# Reshaping a minibinder against a type III pantothenate kinase

The target was a type III pantothenate kinase from a Gemmatimonadota bacterium: MDLVVDIGNSETVFGLVQDEGLEVVDHWRVKTSRDRTTDEYESLLNSMMKTRGVPLDELRKTVVGSVVPAHTPVVVKGLEGLLKQTCVIVNSESSLPITLEVEEPLTVGIDRIVNTLAAKVLYDRDVLVVDFGTATSFDCITADGVFIGGVIAQGLEAGVDWLTHRTAKLPSVELMAPKRVIGKRTEECIQSGIFYSSVDAVDGIVRRIQREWGISDLTVIVTGGYGELVRPHLNTANYFEPFLTLYGLALAGRFIMNGSVTTS

The starting design was an 80-residue minibinder: MRIKVKVDDKEVEAEVLFLFTLPNGKLVIFARSLDPEQNALAKSIKVMGEKPEKELKPGDVIVFKSKSYNNKTVTVEVLD

The predicted pose of the binder on its target:
């Protein structure tokens, strides 16, 4: 069994992935707290593994991808201290069977890199990955695993946070799908604006990408923490892959380990 | 593990990097070509199709259709 760790700006996600294939048998999320110490991560992981009844010696490897480089060593030290094994670190310099066809490939976030790998493995066609995370990202990925670029847009929660901070008169609203677009209370009006401005922007951006890329039958994959909330309201989405990034990390770890063994 | 991958009249020998079953039951083989002109990691060979009923042994030949090869018939022979 592999432990995979996705260190994001808002959340850190832990996944348990089977040795045979990519089944995510369990996962959990914690807020990414830059104040959390190595000892706290060790205790946190130990508690979570005990609660799930998973013996630590069943973990064959631990794979870490991070978009928070200053915090990565703190997390990794905690994991290695508990597990008594070296973590596999996936970064933009890792030798993976993908191509970053952009002007500054070293600036591409590891989450987009591993999503490219997962999309290549799981789909035999050109795809667009829409990741509803802290930001909403759009990744254009060819069937051959070529990341040709994309879009990074404001995430859904940022819209709620902005209104809450900027207005004393407007109520705080829960991010949810409204039952009607024409609100009958100020709270409902705000919910509609936040929700549908995001959903309609995504559909519009997907259509712009389709025209520019020249693909009329583009496969669109939705992932990320808000993916389940928004996907029923998108006109352009085809698939929902909630564990896409975890699959990508597990695959990346396997490529890195296998690539280093092939020379003897 | 080495394999021979045949599509149409073209054959290539490759070293398997890994082989696994997807959650949907399909078999994936990822391999690196032994041809020096085609062995860049970014050009790795991927074959995906229905999992055979038996475990693979040297000499076994698997035939499936693969979307990576535009739904063409792909033959994989296990060499060792």
């Amino acid at each position: 069994m592999d432990l995979v760790v996705d260190i994001g700006n808002s959340e850190t996600v832990f996944g348990l992935v089977q040795d045979e294939g990519l089944e995510v048998v369990d996962h959990w999320r914690v807020k990414t707290s830059r104040d959390r110490t190595t000892d706290e991560y060790e205790s946190l992981l130990n508690s979570m593994m005990k609660t799930r009844g998973v013996p630590l010696d069943e973990l064959r490897k631990t794979v870490v991808g991070s978009v928070v480089p200053a915090h990565t060593p703190v997390v990794v030290k905690g994991l290695e201290g508990l597990l008594k094994q070296t973590c596999v670190i996936v970064n933009s310099e890792s030798s993976l069977p993908i191509t970053l066809e952009v002007e500054e490939p070293l600036t591409v976030g590891i989450d987009r890199i591993v999503n490219t790998l997962a999309a290549k493995v799981l789909y035999d066609r050109d795809v667009l990955v829409v990741d509803f995370g802290t930001a909403t990202s759009f990744d254009c990925i060819t069937a051959d695993g070529v990341f040709i670029g994309g879009v990074i847009a404001q995430g859904l929660e940022a819209g709620v946070d902005w209104l809450t901070h900027r207005t004393a008169k407007l109520p705080s609203v829960e991010l949810m799908a409204p039952k009607r677009v024409i609100g009958k209370r100020t709270e409902e009006c705000i919910q509609s604006g936040i929700f549908y401005s995001s959903v309609d922007a995504v559909d519009g951006i997907v259509r712009r990408i389709q025209r520019e890329w020249g693909i009329s039958d583009l496969t669109v994959i939705v992932t990320g923490g808000y993916g389940e909330l928004v996907r029923p309201h998108l006109n352009t989405a085809n698939y929902f892959e909630p564990f896409l990034t975890l699959y990508g990390l597990a695959l990346a770890g396997r490529f890195i380990m296998n690539g280093s063994v092939t020379t003897s | 593990m080495r394999i021979k991958v045949k599509v149409d009249d073209k054959e290539v020998e490759a070293e398997v990097l890994f082989l696994f079953t997807l959650p949907n039951g399909k078999l994936v083989i990822f391999a690196r070509s032994l041809d020096p002109e085609q062995n860049a990691l970014a050009k790795s060979i991927k074959v995906m199709g229905e999992k055979p009923e038996k475990e693979l042994k040297p000499g076994d030949v698997i035939v499936f259709k693969s979307k990576s090869y535009n739904n063409k018939t792909v033959t994989v022979e296990v060499l060792d």

The site was a largely hydrophobic patch formed by the target's helical residues Val121, Leu122, Leu251 and Phe255, flanked by loops carrying Leu22, Pro97 and Asp124. The binder laid strand residues, including Phe18, Phe20 and Phe30, across this patch, while its Lys46, Lys67 and Ser68 gathered around the target's Asp124.

All structures and binding effects described here were computed, not measured in a laboratory. Each mutant was built on, and compared with, the best design up to that point, called the working design.

## L17M

With L17M, predicted binding stayed about where it was. Leu17, on the binder's second strand, had packed against the target's Phe255 and made a backbone hydrogen bond to Asn258. Methionine kept the packing but lost the hydrogen bond, which suggested that either hydrophobic side chain could serve here. The replacement was not kept.

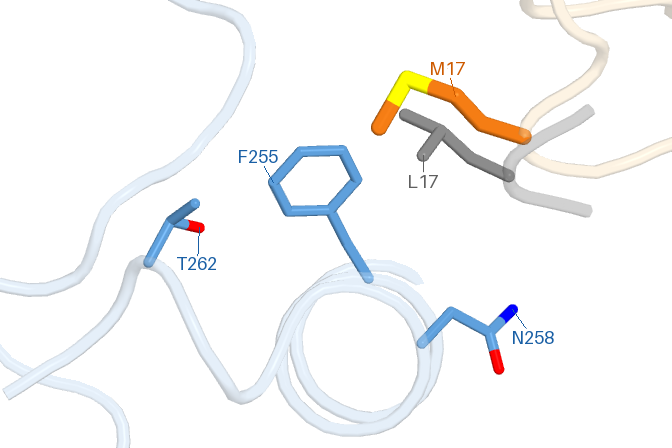
L17M beside the target's Phe255, Asn258 and Thr262, with the old side chain in gray, the new one in orange and target residues in blue. The close-ups each come from a single predicted structure, whose polar contacts are dashed; a bond that most other predictions lack is treated as absent in the text.

## L22I

The L22I mutant was predicted to bind better. Both side chains, on the second strand, packed against the target's Leu122, so the differences lay elsewhere. The binder's Thr21 gained a backbone-to-backbone hydrogen bond with the target's Gly21, Pro23 reached the target's Tyr247, and Lys46 met its Val121, although Phe20 lost contact with Gly21. Isoleucine is beta-branched and favors extended backbones, so it may have steadied the strand. This mutant became the working design.

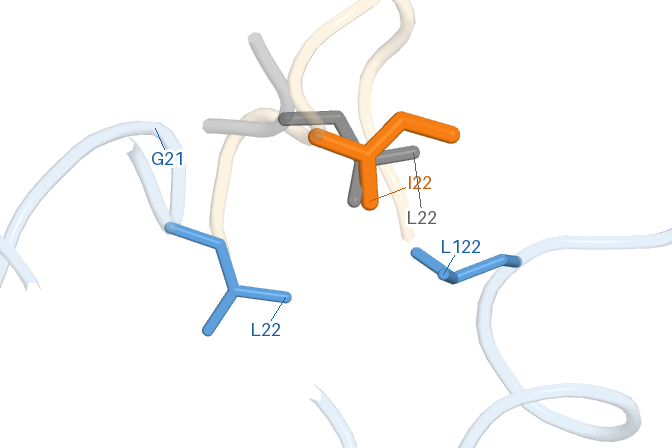
L22I with the target's Gly21, Leu22 and Leu122.

## K43R

For K43R, the computed change in binding was a decrease. Neither lysine nor arginine at this binder loop position made steady contact with the target, and the charge was unchanged. The backbone hydrogen bond between the binder's Thr21 and the target's Gly21 disappeared, but nothing local explained why. Lys43 stayed.

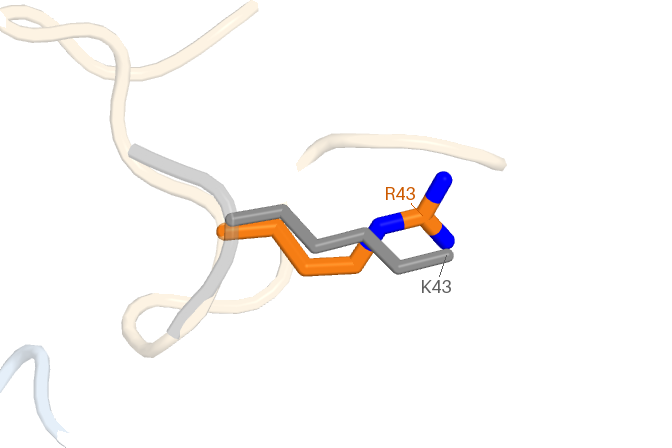
K43R, with no target residue close enough to be drawn.

## F18Y

Carrying F18Y, the binder was expected to hold the target much as before. Phe18, on the second strand, had packed against the target's Leu251 and Phe255. Tyrosine gave up Leu251, packed against Arg254 and Phe255, and hydrogen-bonded to the backbone of both. The binder's Lys46 also traded the target's Val121 for Lys120. The new polar interactions may simply have offset the lost hydrophobic packing, and phenylalanine was retained.

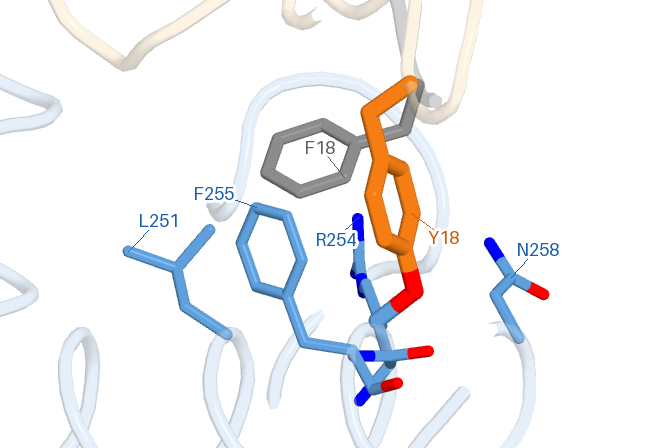
F18Y among the target's Leu251, Arg254, Phe255 and Asn258.

## S68T

When it came to S68T, modelled binding hardly moved. The binder's loop residue Ser68 had hydrogen-bonded to the target's Asp124 through both backbone and side chain. Threonine, which also carries a hydroxyl, did the same, and its extra methyl group found no partner. The binder's Lys46 lost its contact with the target's Val121. The working design was unchanged.

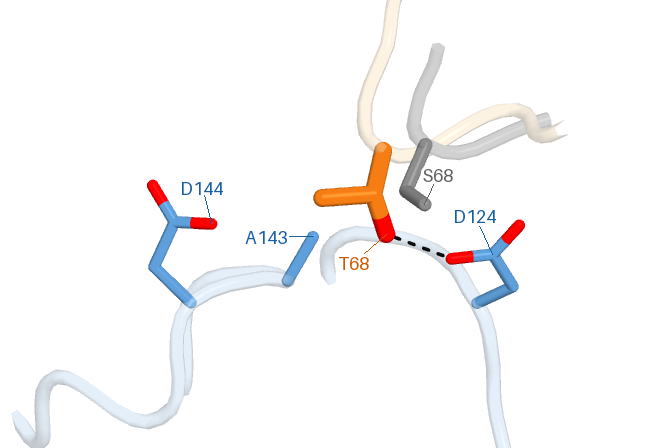
S68T near the target's Asp124, Ala143 and Asp144.

## K67N

The K67N mutant bound no differently in the prediction. Lys67, in the same binder loop, had packed against the target's Asp124, made a backbone hydrogen bond to it and formed a salt bridge with Asp217, but it also lay near the like-charged Arg125. Asparagine only grazed Asp124, and the binder's Lys46 again left the target's Val121. Relief from repulsion may have balanced the lost attractions. The replacement was set aside.

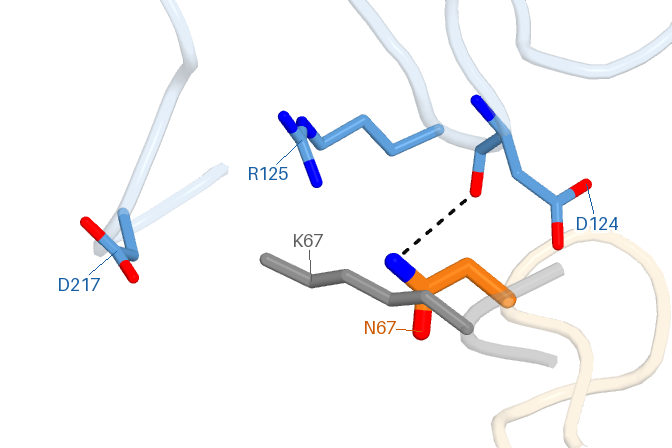
K67N with the target's Asp124, Arg125 and Asp217.

## L41N

For L41N, the predicted change in binding was an increase. Leu41, in a binder loop, had packed against the target's Ser95, Leu96 and Pro97, whereas asparagine made no steady contact, and the whole binder shifted. Its Leu17 gained packing and a backbone hydrogen bond with the target's Arg254, and Phe18 moved from the target's Phe255 toward Gly21. The binder's Phe20 lost the target's Leu251, and the backbone bond from Thr21 to Gly21 broke.

The benefit therefore seemed to come from the new seating, which leucine's grip on the target loop may have prevented. The working design now carried L22I + L41N.

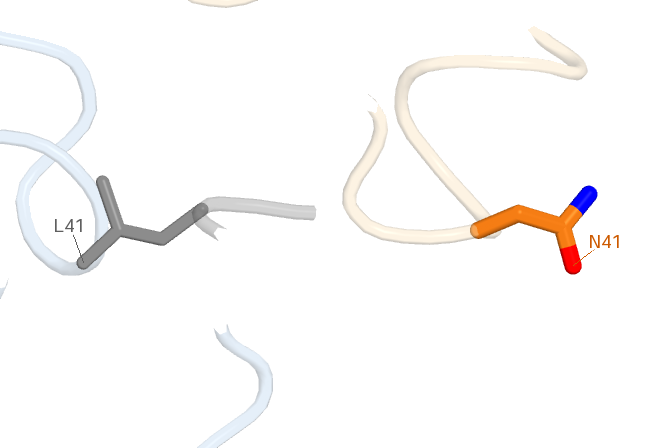
L41N, with the old binder laid onto the new pose and no target residue close enough to be drawn.

## I22L

Once I22L had restored the original leucine, the binder was predicted to hold the target more loosely. In the shifted pose, either side chain only brushed the target's Leu122, and the loss appeared elsewhere, between the binder's Ser44 and the target's Phe255. Isoleucine had now been favored in both poses, consistent with an effect on the strand more than on direct packing. Ile22 was kept.

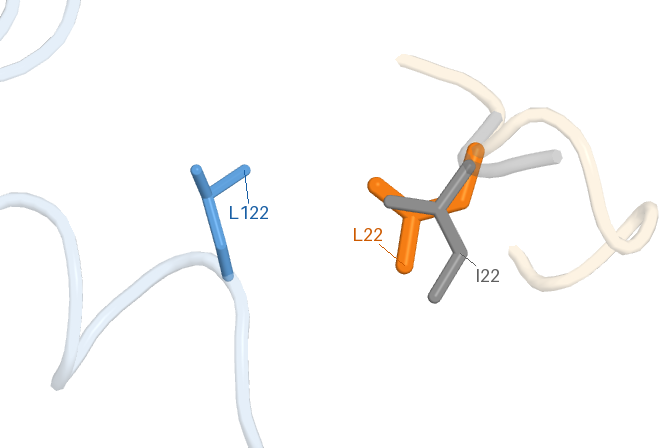
I22L next to the target's Leu122.

## R32T

With R32T, computed binding got worse. Arg32, on the binder's third strand, had hydrogen-bonded to the backbone of the target's Phe255 and packed against Phe255 and Asn258. Threonine, presumably too short, made no steady contact, and the pose shifted. The binder's Asn41 picked up the target's Ile98, Lys120 and Asp144, but Leu17 lost the target's Arg254 and Phe18 lost its Gly21. Arginine's reach appeared to help hold the pose, and it stayed.

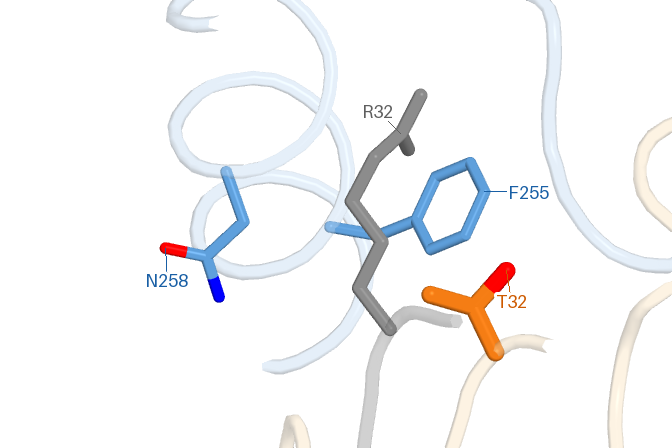
R32T with the target's Phe255 and Asn258.

## F30L

The F30L mutant was predicted to bind far worse. Phe30, on the third strand, had sat at the center of the patch against the target's Pro97, Val121, Leu251 and Phe255. Leucine made only glancing contact with Pro97 and Lys120. The binder shifted, its Phe18, Phe20 and Ile22 regaining earlier partners while Leu17 lost its hold on the target's Arg254. Being hydrophobic was apparently not enough, probably because only a broad ring could span these residues. Phe30 was retained.

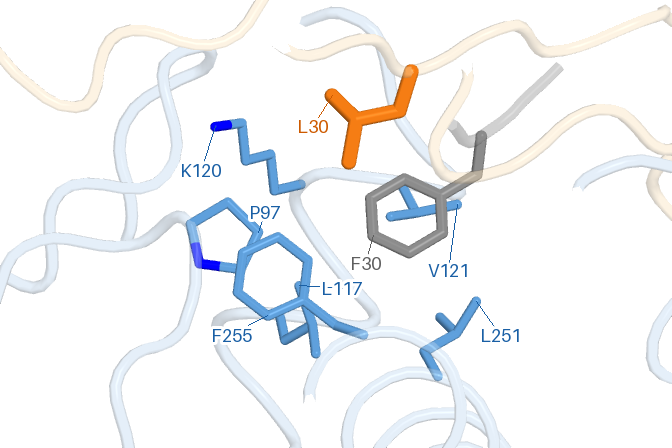
F30L among the target's Pro97, Leu117, Lys120, Val121, Leu251 and Phe255.

## F18L

For F18L, the modelled change in binding was a large decrease. In the working design, the binder's Phe18 packed against the target's Gly21, Leu22, Ala250, Leu251 and Arg254. With leucine, the complex could not be modelled reliably, so its new contacts were unknown. Since tyrosine had been tolerated, albeit in the earlier pose, this position probably needed the size and flat face of an aromatic ring. The mutant was dropped.

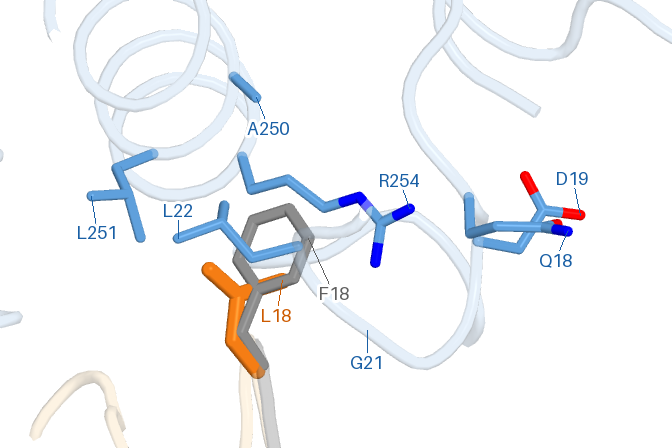
F18L laid onto the earlier design's pose, with the target's Gln18, Asp19, Gly21, Leu22, Ala250, Leu251 and Arg254.

## K46I

With K46I in place, the binder was expected to hold the target far more loosely. Lys46, on the fourth strand, had formed a salt bridge with the target's Asp124, hydrogen-bonded to the backbone of Lys120 and Tyr123, and packed against Val121. The mutant yielded no trustworthy binding pose. Isoleucine has neither charge nor a side-chain hydrogen-bond donor, so it likely left the carboxylate and backbone carbonyls without their partner. Lys46 stayed.

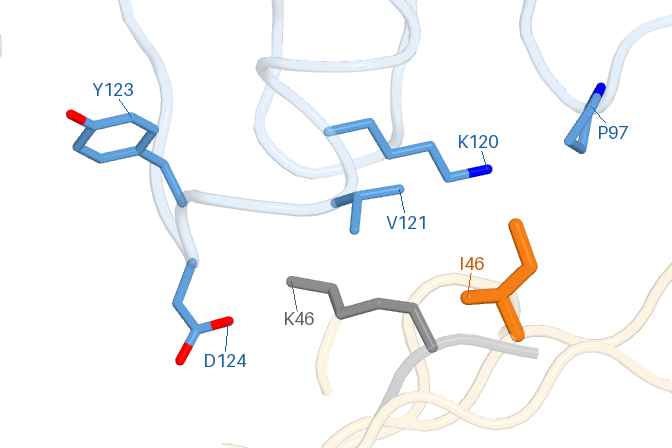
K46I with the target's Pro97, Lys120, Val121, Tyr123 and Asp124.

## F20Y

As for F20Y, predicted binding got much worse. Phe20, on the second strand, had packed against the target's Leu22, Val121 and Leu122. Tyrosine kept both leucines but exchanged Val121 for Gly21, and the binder's Arg32 lost the target's Asn258. Unlike tyrosine at position 18, this one found no hydrogen-bond partner on the target. An unsatisfied hydroxyl in nonpolar surroundings could account for so large a penalty. Phenylalanine was kept.

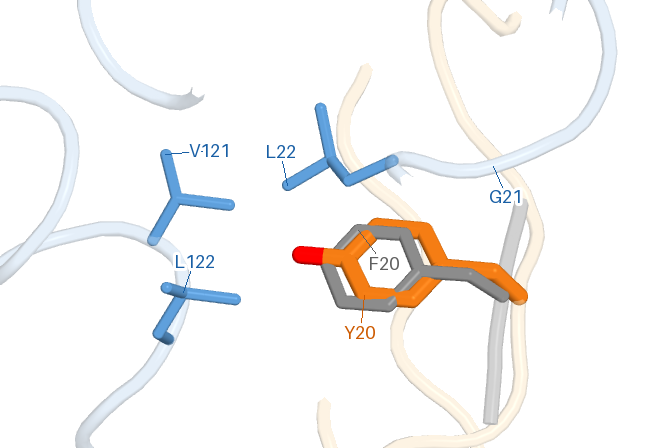
F20Y against the target's Gly21, Leu22, Val121 and Leu122.

## A42F

The A42F mutant bound far worse in the computation. The binder's loop residue Ala42 had nestled against the target's Ser95 and Phe255. Phenylalanine left both and merely skimmed Thr263 as the binder shifted. Despite some new packing by the binder's other phenylalanines, Leu17 lost its packing on the target's Arg254, and Phe18 came away from the target's Gly21 and Leu22. The ring was probably too bulky for the space, and alanine stayed.

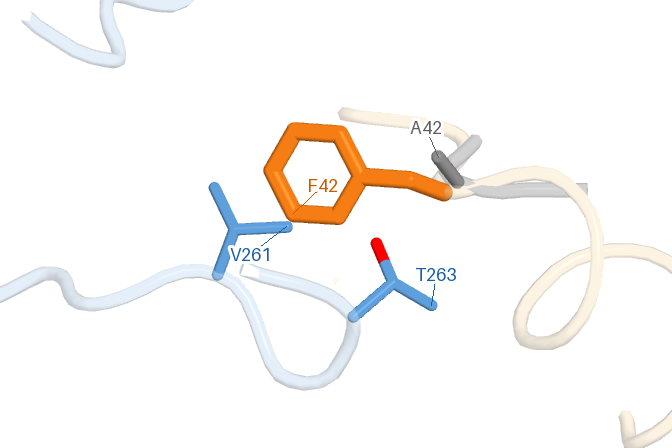
A42F near the target's Val261 and Thr263, with the old binder laid onto the new pose.

## K43R on the L22I + L41N background

For K43R in this setting, the predicted change in binding was an increase. The binder's Lys43 now lightly touched the target's Phe255, and arginine brushed Met257 as well. Elsewhere, the binder's Phe20 gained the target's Gly21, Ala40 gained Leu96, and Arg32 traded Asn258 for Met257. The same replacement had been unfavorable before L41N, so its value seemed to depend on the shifted pose, though such faint direct contacts did not fully explain the gain. It was carried forward.

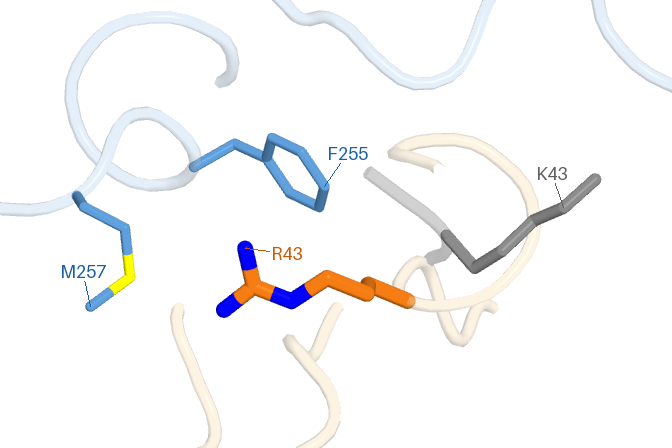
K43R with the target's Phe255 and Met257.

## The resulting design

The best design overall carried L22I + L41N + K43R. Its complex was modelled with confidence, and it was predicted to bind far better than the starting design.

Its sequence was: MRIKVKVDDKEVEAEVLFLFTIPNGKLVIFARSLDPEQNANARSIKVMGEKPEKELKPGDVIVFKSKSYNNKTVTVEVLD

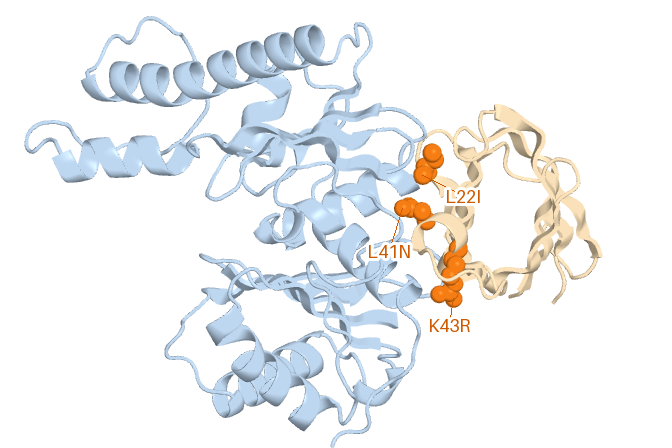
The whole final complex, with the target in pale blue, the binder in pale orange and the side chains that differ from the start as orange spheres.

## What this target wants from a binder

The predictions favored an aromatic core, with the binder's Phe18, Phe20 and Phe30 covering the target's Leu22, Val121, Leu122, Leu251 and Phe255. Leucine was a poor substitute at positions 18 and 30. A ring hydroxyl was tolerated at 18, where it had backbone partners in the earlier pose, but was strongly disfavored at 20.

Around that core, they favored long, basic side chains on the binder: Lys46 for the target's Asp124 and neighboring backbone, and Arg32 for the backbone at Arg254 and Phe255. Shorter, uncharged replacements at either position reduced predicted binding. Binder positions 17, 67 and 68 accepted the alternatives tried, without gain.

Finally, the models preferred residues that seemed to help the binder seat itself: beta-branched isoleucine at 22, a small side chain at 42, and asparagine over leucine at 41. In the final complex, Asn41 hydrogen-bonded to the target's Thr99 and the backbone of Ile98. Arginine at 43 was favored only once Asn41 was present, so the predictions argued against judging a peripheral replacement apart from the pose in which it sits.